Fitting a nanobody to the surface of VapC9

How does a protein grip a surface where greasy side chains lie right beside charged ones? Covering hydrocarbon is usually favorable, but covering a charge strips away its water, and that cost has to be repaid. This is the problem posed by a largely helical site on our target, the VapC9 PIN-like domain-containing protein.

Here is the target: MTSPTQVALDTSALMMPVELDVRLFDELDRVLDGYELMAPQAVIEELRRLSEKGGCEGTAANVGHDLATERCLVVDTDASYADDALVELAREGVVDYVVTNDRPLGDRVLEARVPVIALRGRNKLAITQP

And here is the nanobody we start from: QVQLQESGGGLVQAGGSLRLSCAASGQTESISYSGWFRQAPGKEREFVALISMSTGNTYYADSVQGRFTISRDNAETTVYLQMNSLKPEDTAVYYCAAIVFGEVSPSHLYIYWGQGTQVTVSS

Structure prediction before any mutation:
């Protein structure tokens, strides 16, 4: 039995369902066959800080934090900033995909030879190969 | 699976009040958050208010903070939005939403939507 596909989520991906009304997991199911979710501790901490803000951003971060802490494998990294932590996981070969809508982060992940899953258009995800 | 039915929309004068209700049926014990979004003509759907079903914590868009109150009944199957001090800018279709975390690996987050109820605030 092969190990499941490992998918790391950045902060923006975890907030996407509430902020953008994106069916993140229906879309992941559409583009991938079986996967497990991963989030760096640095992403969890960023979500926690954002969840203390008001408005839609704070609310989306709170829901994203609950999703990450309850449903993702939370992993430690040497890097303390969320973007750097995701790039670290990509460089170490720990993850098979990174989900992010941040173009600069996506470019760094592709440079590490890991595909990026991002929003294309209003509500669909697409894979970009390195 | 969850079904949502909104009620309580209508026409109201600026400064007035309305109370929206959202009745949930189906697998309601799986709902993690309940709340409201709205969509004005020609605009994207926007967040209004959310309540955590596990903690009771409430969250509001900045534009409605202090004027709108989200709450739930004792059975936790109906969620209310009390809208006070209404402004013409609050005119929209209001949608009830339920956020459910799936239990199957990998974890899923699903948002179920009601069909919407019109709120019109005249000046």
């Amino acid at each position: 039995m092969t190990s499941p596909t490992q998918v790391a989520l950045d902060t923006s991906a975890l907030m996407m369902p509430v902020e953008l009304d994106v069916r993140l997991f229906d879309e992941l199911d559409r583009v991938l066959d079986g996967y497990e979710l991963m989030a760096p501790q640095a992403v969890i901490e960023e979500l926690r800080r954002l969840s203390e803000k008001g408005g839609c951003e704070g609310t989306a971060a709170n829901v994203g934090h609950d999703l990450a802490t309850e449903r993702c494998l939370v992993v430690d990294t040497d890097a303390s900033y969320a973007d750097d932590a995701l790039v670290e996981l990509a460089r170490e070969g720990v993850v098979d995909y990174v989900v992010t809508n941040d173009r600069p982060l996506g470019d760094r992940v592709l440079e590490a030879r890991v595909p990026v899953i991002a929003l294309r258009g209003r509500n669909k995800l697409a894979i970009t190969q390195p | 699976q969850v079904q949502l039915q909104e009620s309580g929309g209508g026409l109201v004068q600026a400064g007035g009040s309305l109370r929206l209700s959202c009745a949930a049926s189906g697998q309601t014990e799986s709902i993690s958050y309940s709340g409201w979004f709205r969509q004005a003509p020609g605009k994207e759907r926007e967040f209004v208010a959310l309540i955590s079903m596990s903690t009771g914590n409430t969250y509001y868009a900045d534009s409605v903070q202090g004027r709108f109150t989200i709450s739930r009944d004792n059975a936790e199957t109906t969620v209310y939005l009390q809208m006070n001090s209404l402004k013409p800018e609050d005119t929209a279709v209001y949608y009830c939403a339920a956020i459910v975390f799936g239990e199957v690996s990998p974890s899923h987050l699903y948002i179920y939507w009601g069909q919407g109820t019109q709120v019109t605030v005249s000046s």

Residues are numbered sequentially along each chain, without any antibody numbering scheme. Every structure and every change in binding here comes from computation, not measurement.

In the starting model, the binder's CDR3 loop lies across target residues including Pro17, Phe25, Val63 and Leu67, while CDR1, CDR2 and the framework add contacts of their own. Each candidate is a mutation of the best design so far, which I'll call the reference, and is judged against it.

We begin in CDR2. Here's the deal with the Tyr59→His variant: it is predicted to bind the target worse. The tyrosine rests against the target's Thr59 and Asn62 and hydrogen-bonds to the latter. With histidine, the binder cannot be placed reliably, so we can only infer that the smaller ring covers this spot less well. The starting design remains the reference.

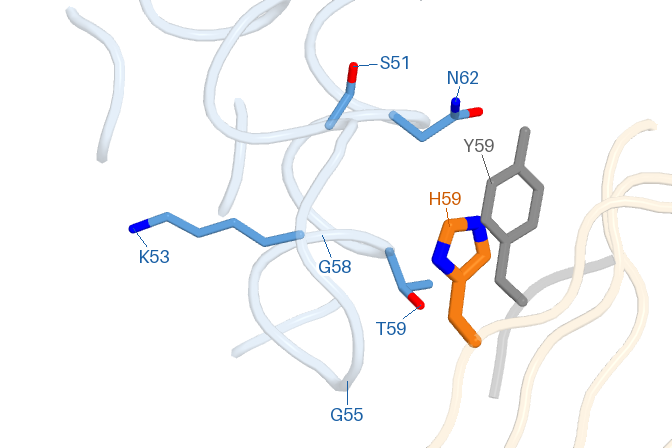
Tyr59→His near target Gly55, Thr59 and Asn62, with the old side chain in gray, the new one in orange and the target's residues in blue. These views use one predicted model apiece and draw its polar contacts as dashes; the discussion ignores those that don't recur across predictions.

The verdict on Leu109→Glu, in CDR3, is improved predicted binding. Leucine lies against the target's hydrophobic Pro17, Phe25 and Leu67. Glutamate instead forms a salt bridge with target Arg23, though it also comes near the like charge of Asp26. Meanwhile the binder's Tyr110 takes up contact with Pro17 and Phe25, its Phe101 stops leaning on target Arg71, and its His108 loses a hydrogen bond to target Tyr35. The loop seems to rearrange, so the gain may owe as much to that as to the charge. We carry Glu109 forward.

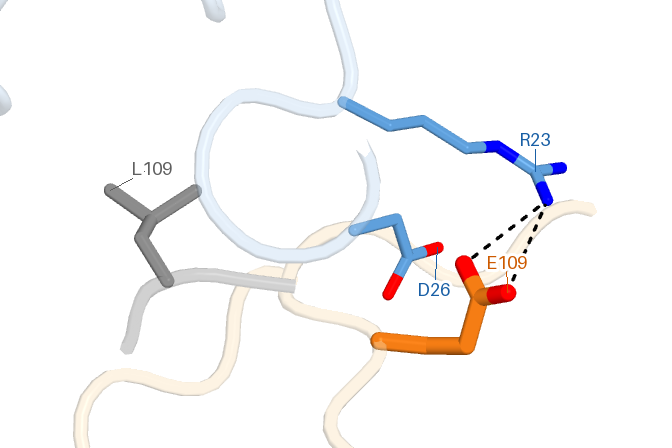
Leu109→Glu with target Arg23 and Asp26, the old binder superimposed on the new pose.

With Phe101→His, also in CDR3, the modelled association with the target deteriorates sharply. The phenyl ring spans the target's Val63, Asp66, Leu67 and Glu70, along one face of a helix, whereas the histidine variant finds no dependable placement. A smaller, more polar ring is probably a poor match for the valine and leucine there. We keep phenylalanine.

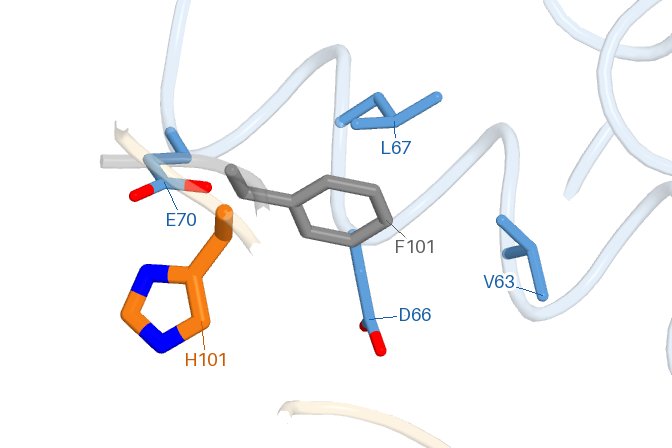
Phe101→His beside target Val63, Asp66, Leu67 and Glu70.

Back in CDR2, here's the story with Tyr59→Leu: it is expected to bind far worse. In the reference, tyrosine still covers the target's Thr59 and Asn62, but with leucine the complex becomes uncertain. Since histidine also falls short, neither a ring nor greasiness alone seems enough, and tyrosine's long, flat shape may be what counts.

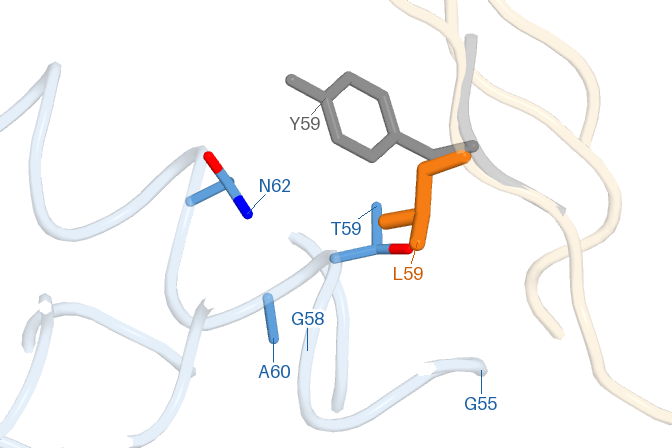
Tyr59→Leu near target Gly58, Thr59 and Asn62, the variant overlaid on the earlier design's pose.

For Glu103→Ile, in CDR3, the computed verdict is improved binding. The glutamate only grazes target Arg71, and isoleucine makes no lasting contact with the target. The salt bridge between binder Glu109 and target Arg23 also disappears. These contacts don't explain the gain, but Ile103 becomes part of the reference.

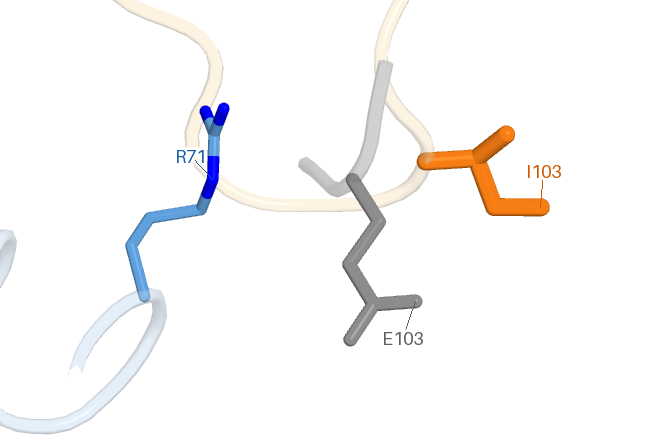
Glu103→Ile shown with target Arg71.

With Tyr110→Trp, further along CDR3, the predicted association seems to hold about level. Tyrosine now touches the target's Pro17, Leu24 and Phe25. Tryptophan keeps those partners and reaches Arg23, and the binder's Glu109 regains its salt bridge to that arginine. Extra contact evidently need not mean a better design, and the reference stays as it is.

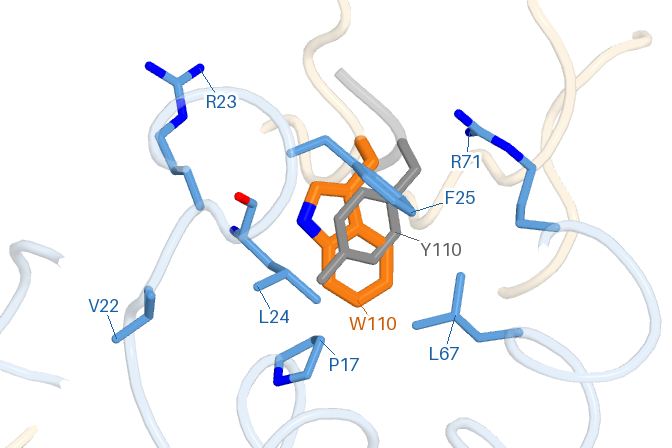
Tyr110→Trp among target Pro17, Arg23, Leu24 and Phe25.

Now to CDR1, and here's the deal with Tyr33→Phe: it is predicted to bind much worse. Tyrosine sits against the target's Val63 and Asp66 and hydrogen-bonds to the aspartate. Phenylalanine lacks only the hydroxyl, yet the model no longer settles on a trustworthy complex. That suggests the hydrogen bond matters, perhaps because it compensates a carboxylate that the ring partly shields from water. Tyrosine stays.

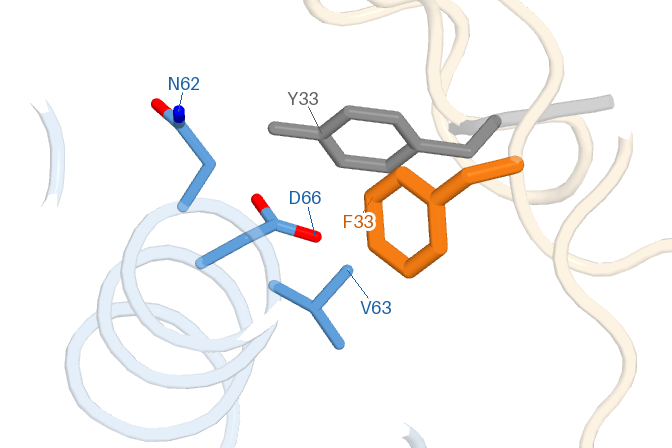
Tyr33→Phe next to target Asn62, Val63 and Asp66.

The verdict on Phe101→Asn, in CDR3, is greatly reduced predicted binding. A small polar amide replaces the ring that covers target Val63, Asp66, Leu67 and Glu70, and the binder's position becomes doubtful. As with histidine, the ability to hydrogen-bond appears to be no substitute for a broad nonpolar face, so we set this candidate aside.

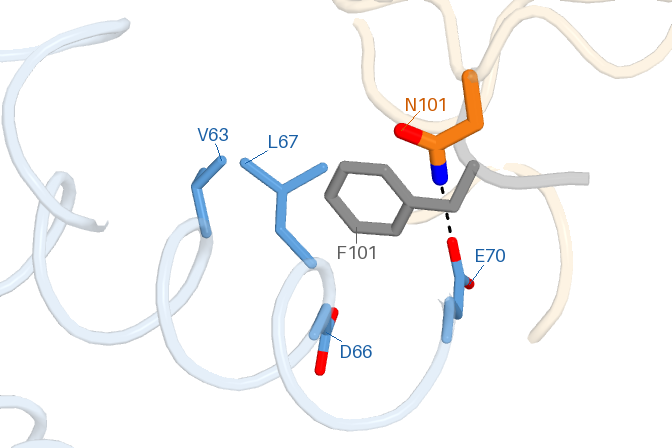
Phe101→Asn with target Val63, Asp66, Leu67 and Glu70.

With Tyr110→Arg, the computed association falls off steeply. The CDR3 tyrosine lies on target Pro17, Leu24 and Phe25, all nonpolar, and the arginine variant yields no convincing arrangement. The likely trouble is that arginine brings a charge to a patch that cannot replace its surrounding water. The reference is unchanged.

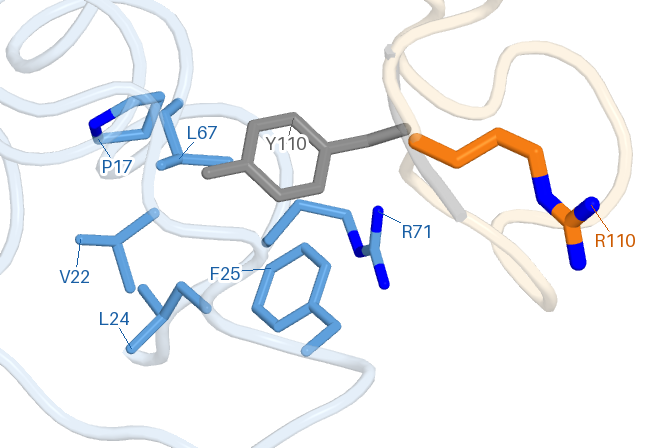
Tyr110→Arg near target Pro17, Leu24, Phe25 and Leu67, the variant overlaid on the earlier design's pose.

Next door, here's how Glu109→Lys fares: it is modelled as binding worse. Glutamate touches target Arg23 while sitting close to Asp26, so you might expect reversing the charge to relieve a repulsion. But lysine finds no stable partner on the target. Perhaps Arg23 repels it more than Asp26 attracts it. We retain glutamate.

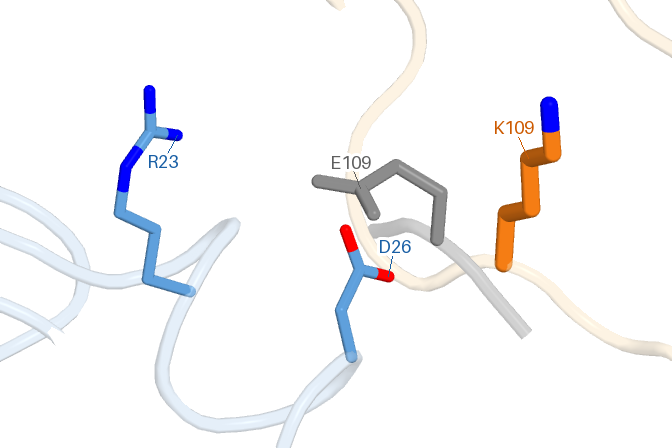
Glu109→Lys alongside target Arg23 and Asp26.

The verdict on Tyr110→Leu is greatly improved predicted binding. Leucine keeps the target's Pro17 and Phe25 and trades Leu24 for Leu67, so it occupies the very patch that the binder's Leu109 holds in the starting design. A compact, branched side chain plausibly nestles there better than a flat ring. That would fit with tryptophan offering no advantage and charged arginine doing badly. Leu110 joins Ile103 and Glu109 in the reference.

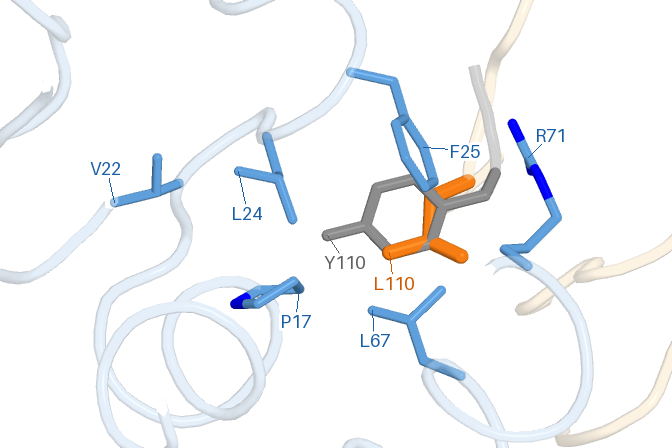
Tyr110→Leu among target Pro17, Leu24, Phe25 and Leu67.

With Leu50→Phe, in CDR2, the modelled association weakens severely. Leucine just brushes target Thr59 and Val63, while phenylalanine presses against Thr59. Other contacts appear too: binder Tyr33 hydrogen-bonds to the backbone of target Asn62, and target Gly55 gains contact with binder Phe47 and a backbone hydrogen bond with binder Tyr60. Those additions don't account for the loss, although the bulkier ring may shift how the binder sits. We stay with leucine.

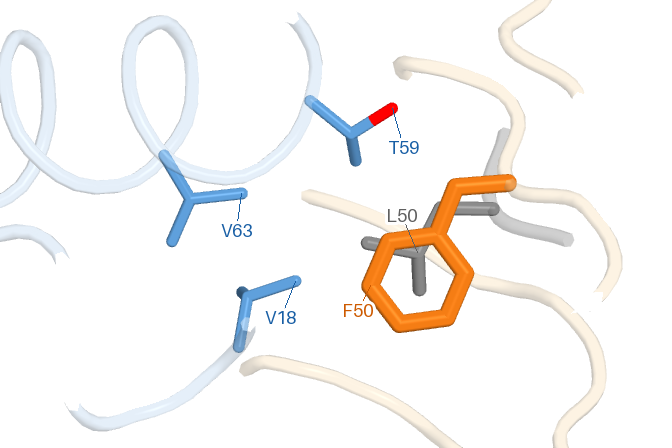
Leu50→Phe with target Val18, Thr59 and Val63.

In the same loop, here's the deal with Ser52→Lys: it is predicted to bind better. Serine has no consistent contact with the target, but lysine is long enough to form a salt bridge with target Asp66. That pairing is the likely source of the gain, and it comes without displacing the binder's Tyr33 from the same aspartate. Lys52 is carried forward.

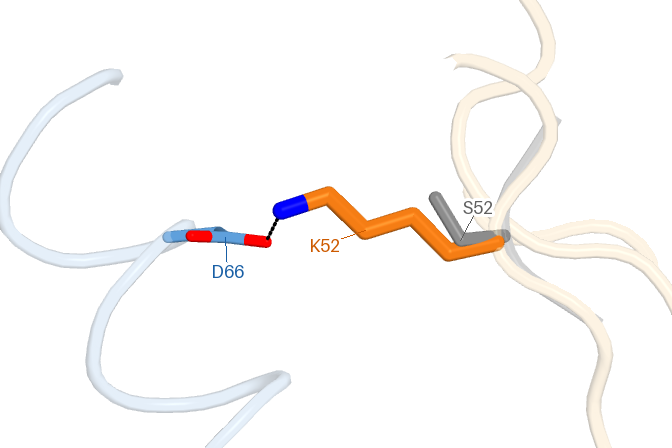
Ser52→Lys shown with target Asp66.

For Tyr33→Val, in CDR1, the computed verdict is much reduced binding. Valine has neither the ring that meets target Val63 and Asp66 nor the hydroxyl that bonds to the aspartate, and no reliable complex emerges. Even with Lys52 engaging that charge, the binder appears to need its tyrosine, so we keep it.

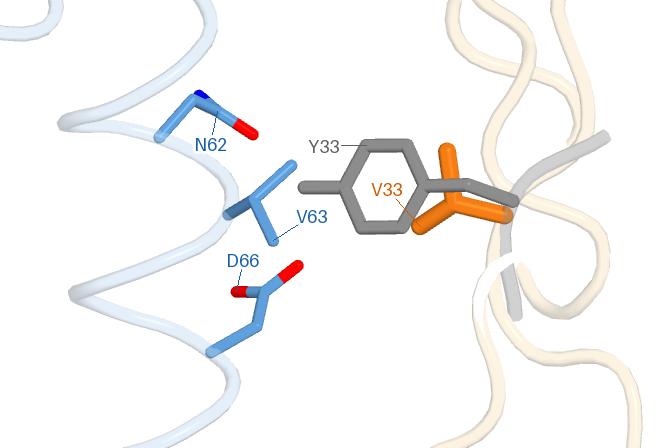
Tyr33→Val beside target Asn62, Val63 and Asp66.

With Phe101→Arg, in CDR3, the predicted association deteriorates drastically. Phenylalanine covers target Val63, Asp66, Leu67 and Glu70, and its backbone hydrogen-bonds to target Arg71. Arginine might look like a partner for the acids, but it only skims Glu70 and Arg71. Taken with histidine and asparagine, this suggests that the position depends on nonpolar contact despite its charged surroundings. The reference stands.

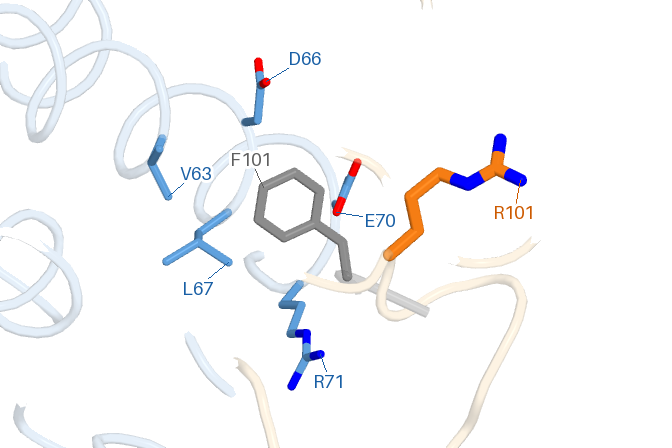
Phe101→Arg with target Val63, Asp66, Leu67, Glu70 and Arg71.

The best design overall, then, is Ser52→Lys/Glu103→Ile/Leu109→Glu/Tyr110→Leu. Its interface is modelled with confidence, and it is predicted to bind far better than the starting nanobody.

Here is its sequence: QVQLQESGGGLVQAGGSLRLSCAASGQTESISYSGWFRQAPGKEREFVALIKMSTGNTYYADSVQGRFTISRDNAETTVYLQMNSLKPEDTAVYYCAAIVFGIVSPSHELIYWGQGTQVTVSS

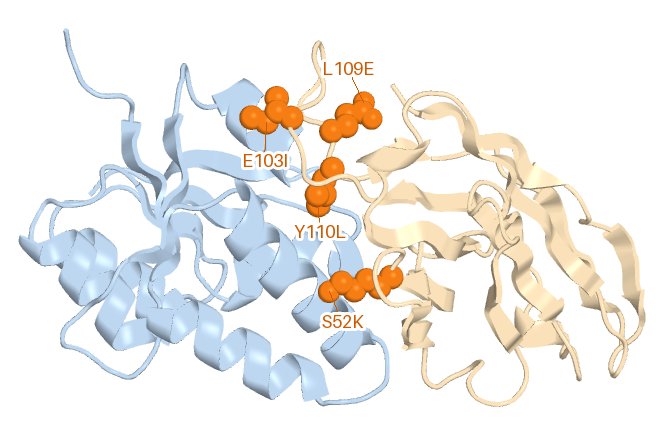
The whole final complex, with the target in pale blue, the binder in pale orange and the side chains that differ from the start as orange spheres.

So what does this target want from a binder? The predictions favor well-fitted nonpolar side chains on its hydrophobic patches: a compact leucine at binder position 110 against target Pro17, Phe25 and Leu67, and phenylalanine at 101 across target Val63 and Leu67. They favor giving target Asp66 polar partners, namely the hydroxyl of binder Tyr33 and the positive charge of Lys52, and keeping binder Tyr59 over target Thr59 and Asn62.

They also prefer Ile103 and Glu109 in the binder, for less clear reasons, since neither has a steady favorable contact in the final model. Framework salt bridges, from binder Glu44 to target Arg122 and from binder Arg45 to target Asp21, are part of that interface too, though no candidate tests them.

What the predictions discourage is polar or charged replacements at binder position 101, a positive charge at 109 or 110, aromatic bulk at 50, and giving up the tyrosines at 33 and 59. On this surface, they reward a side chain that suits its patch more than one that simply adds contacts.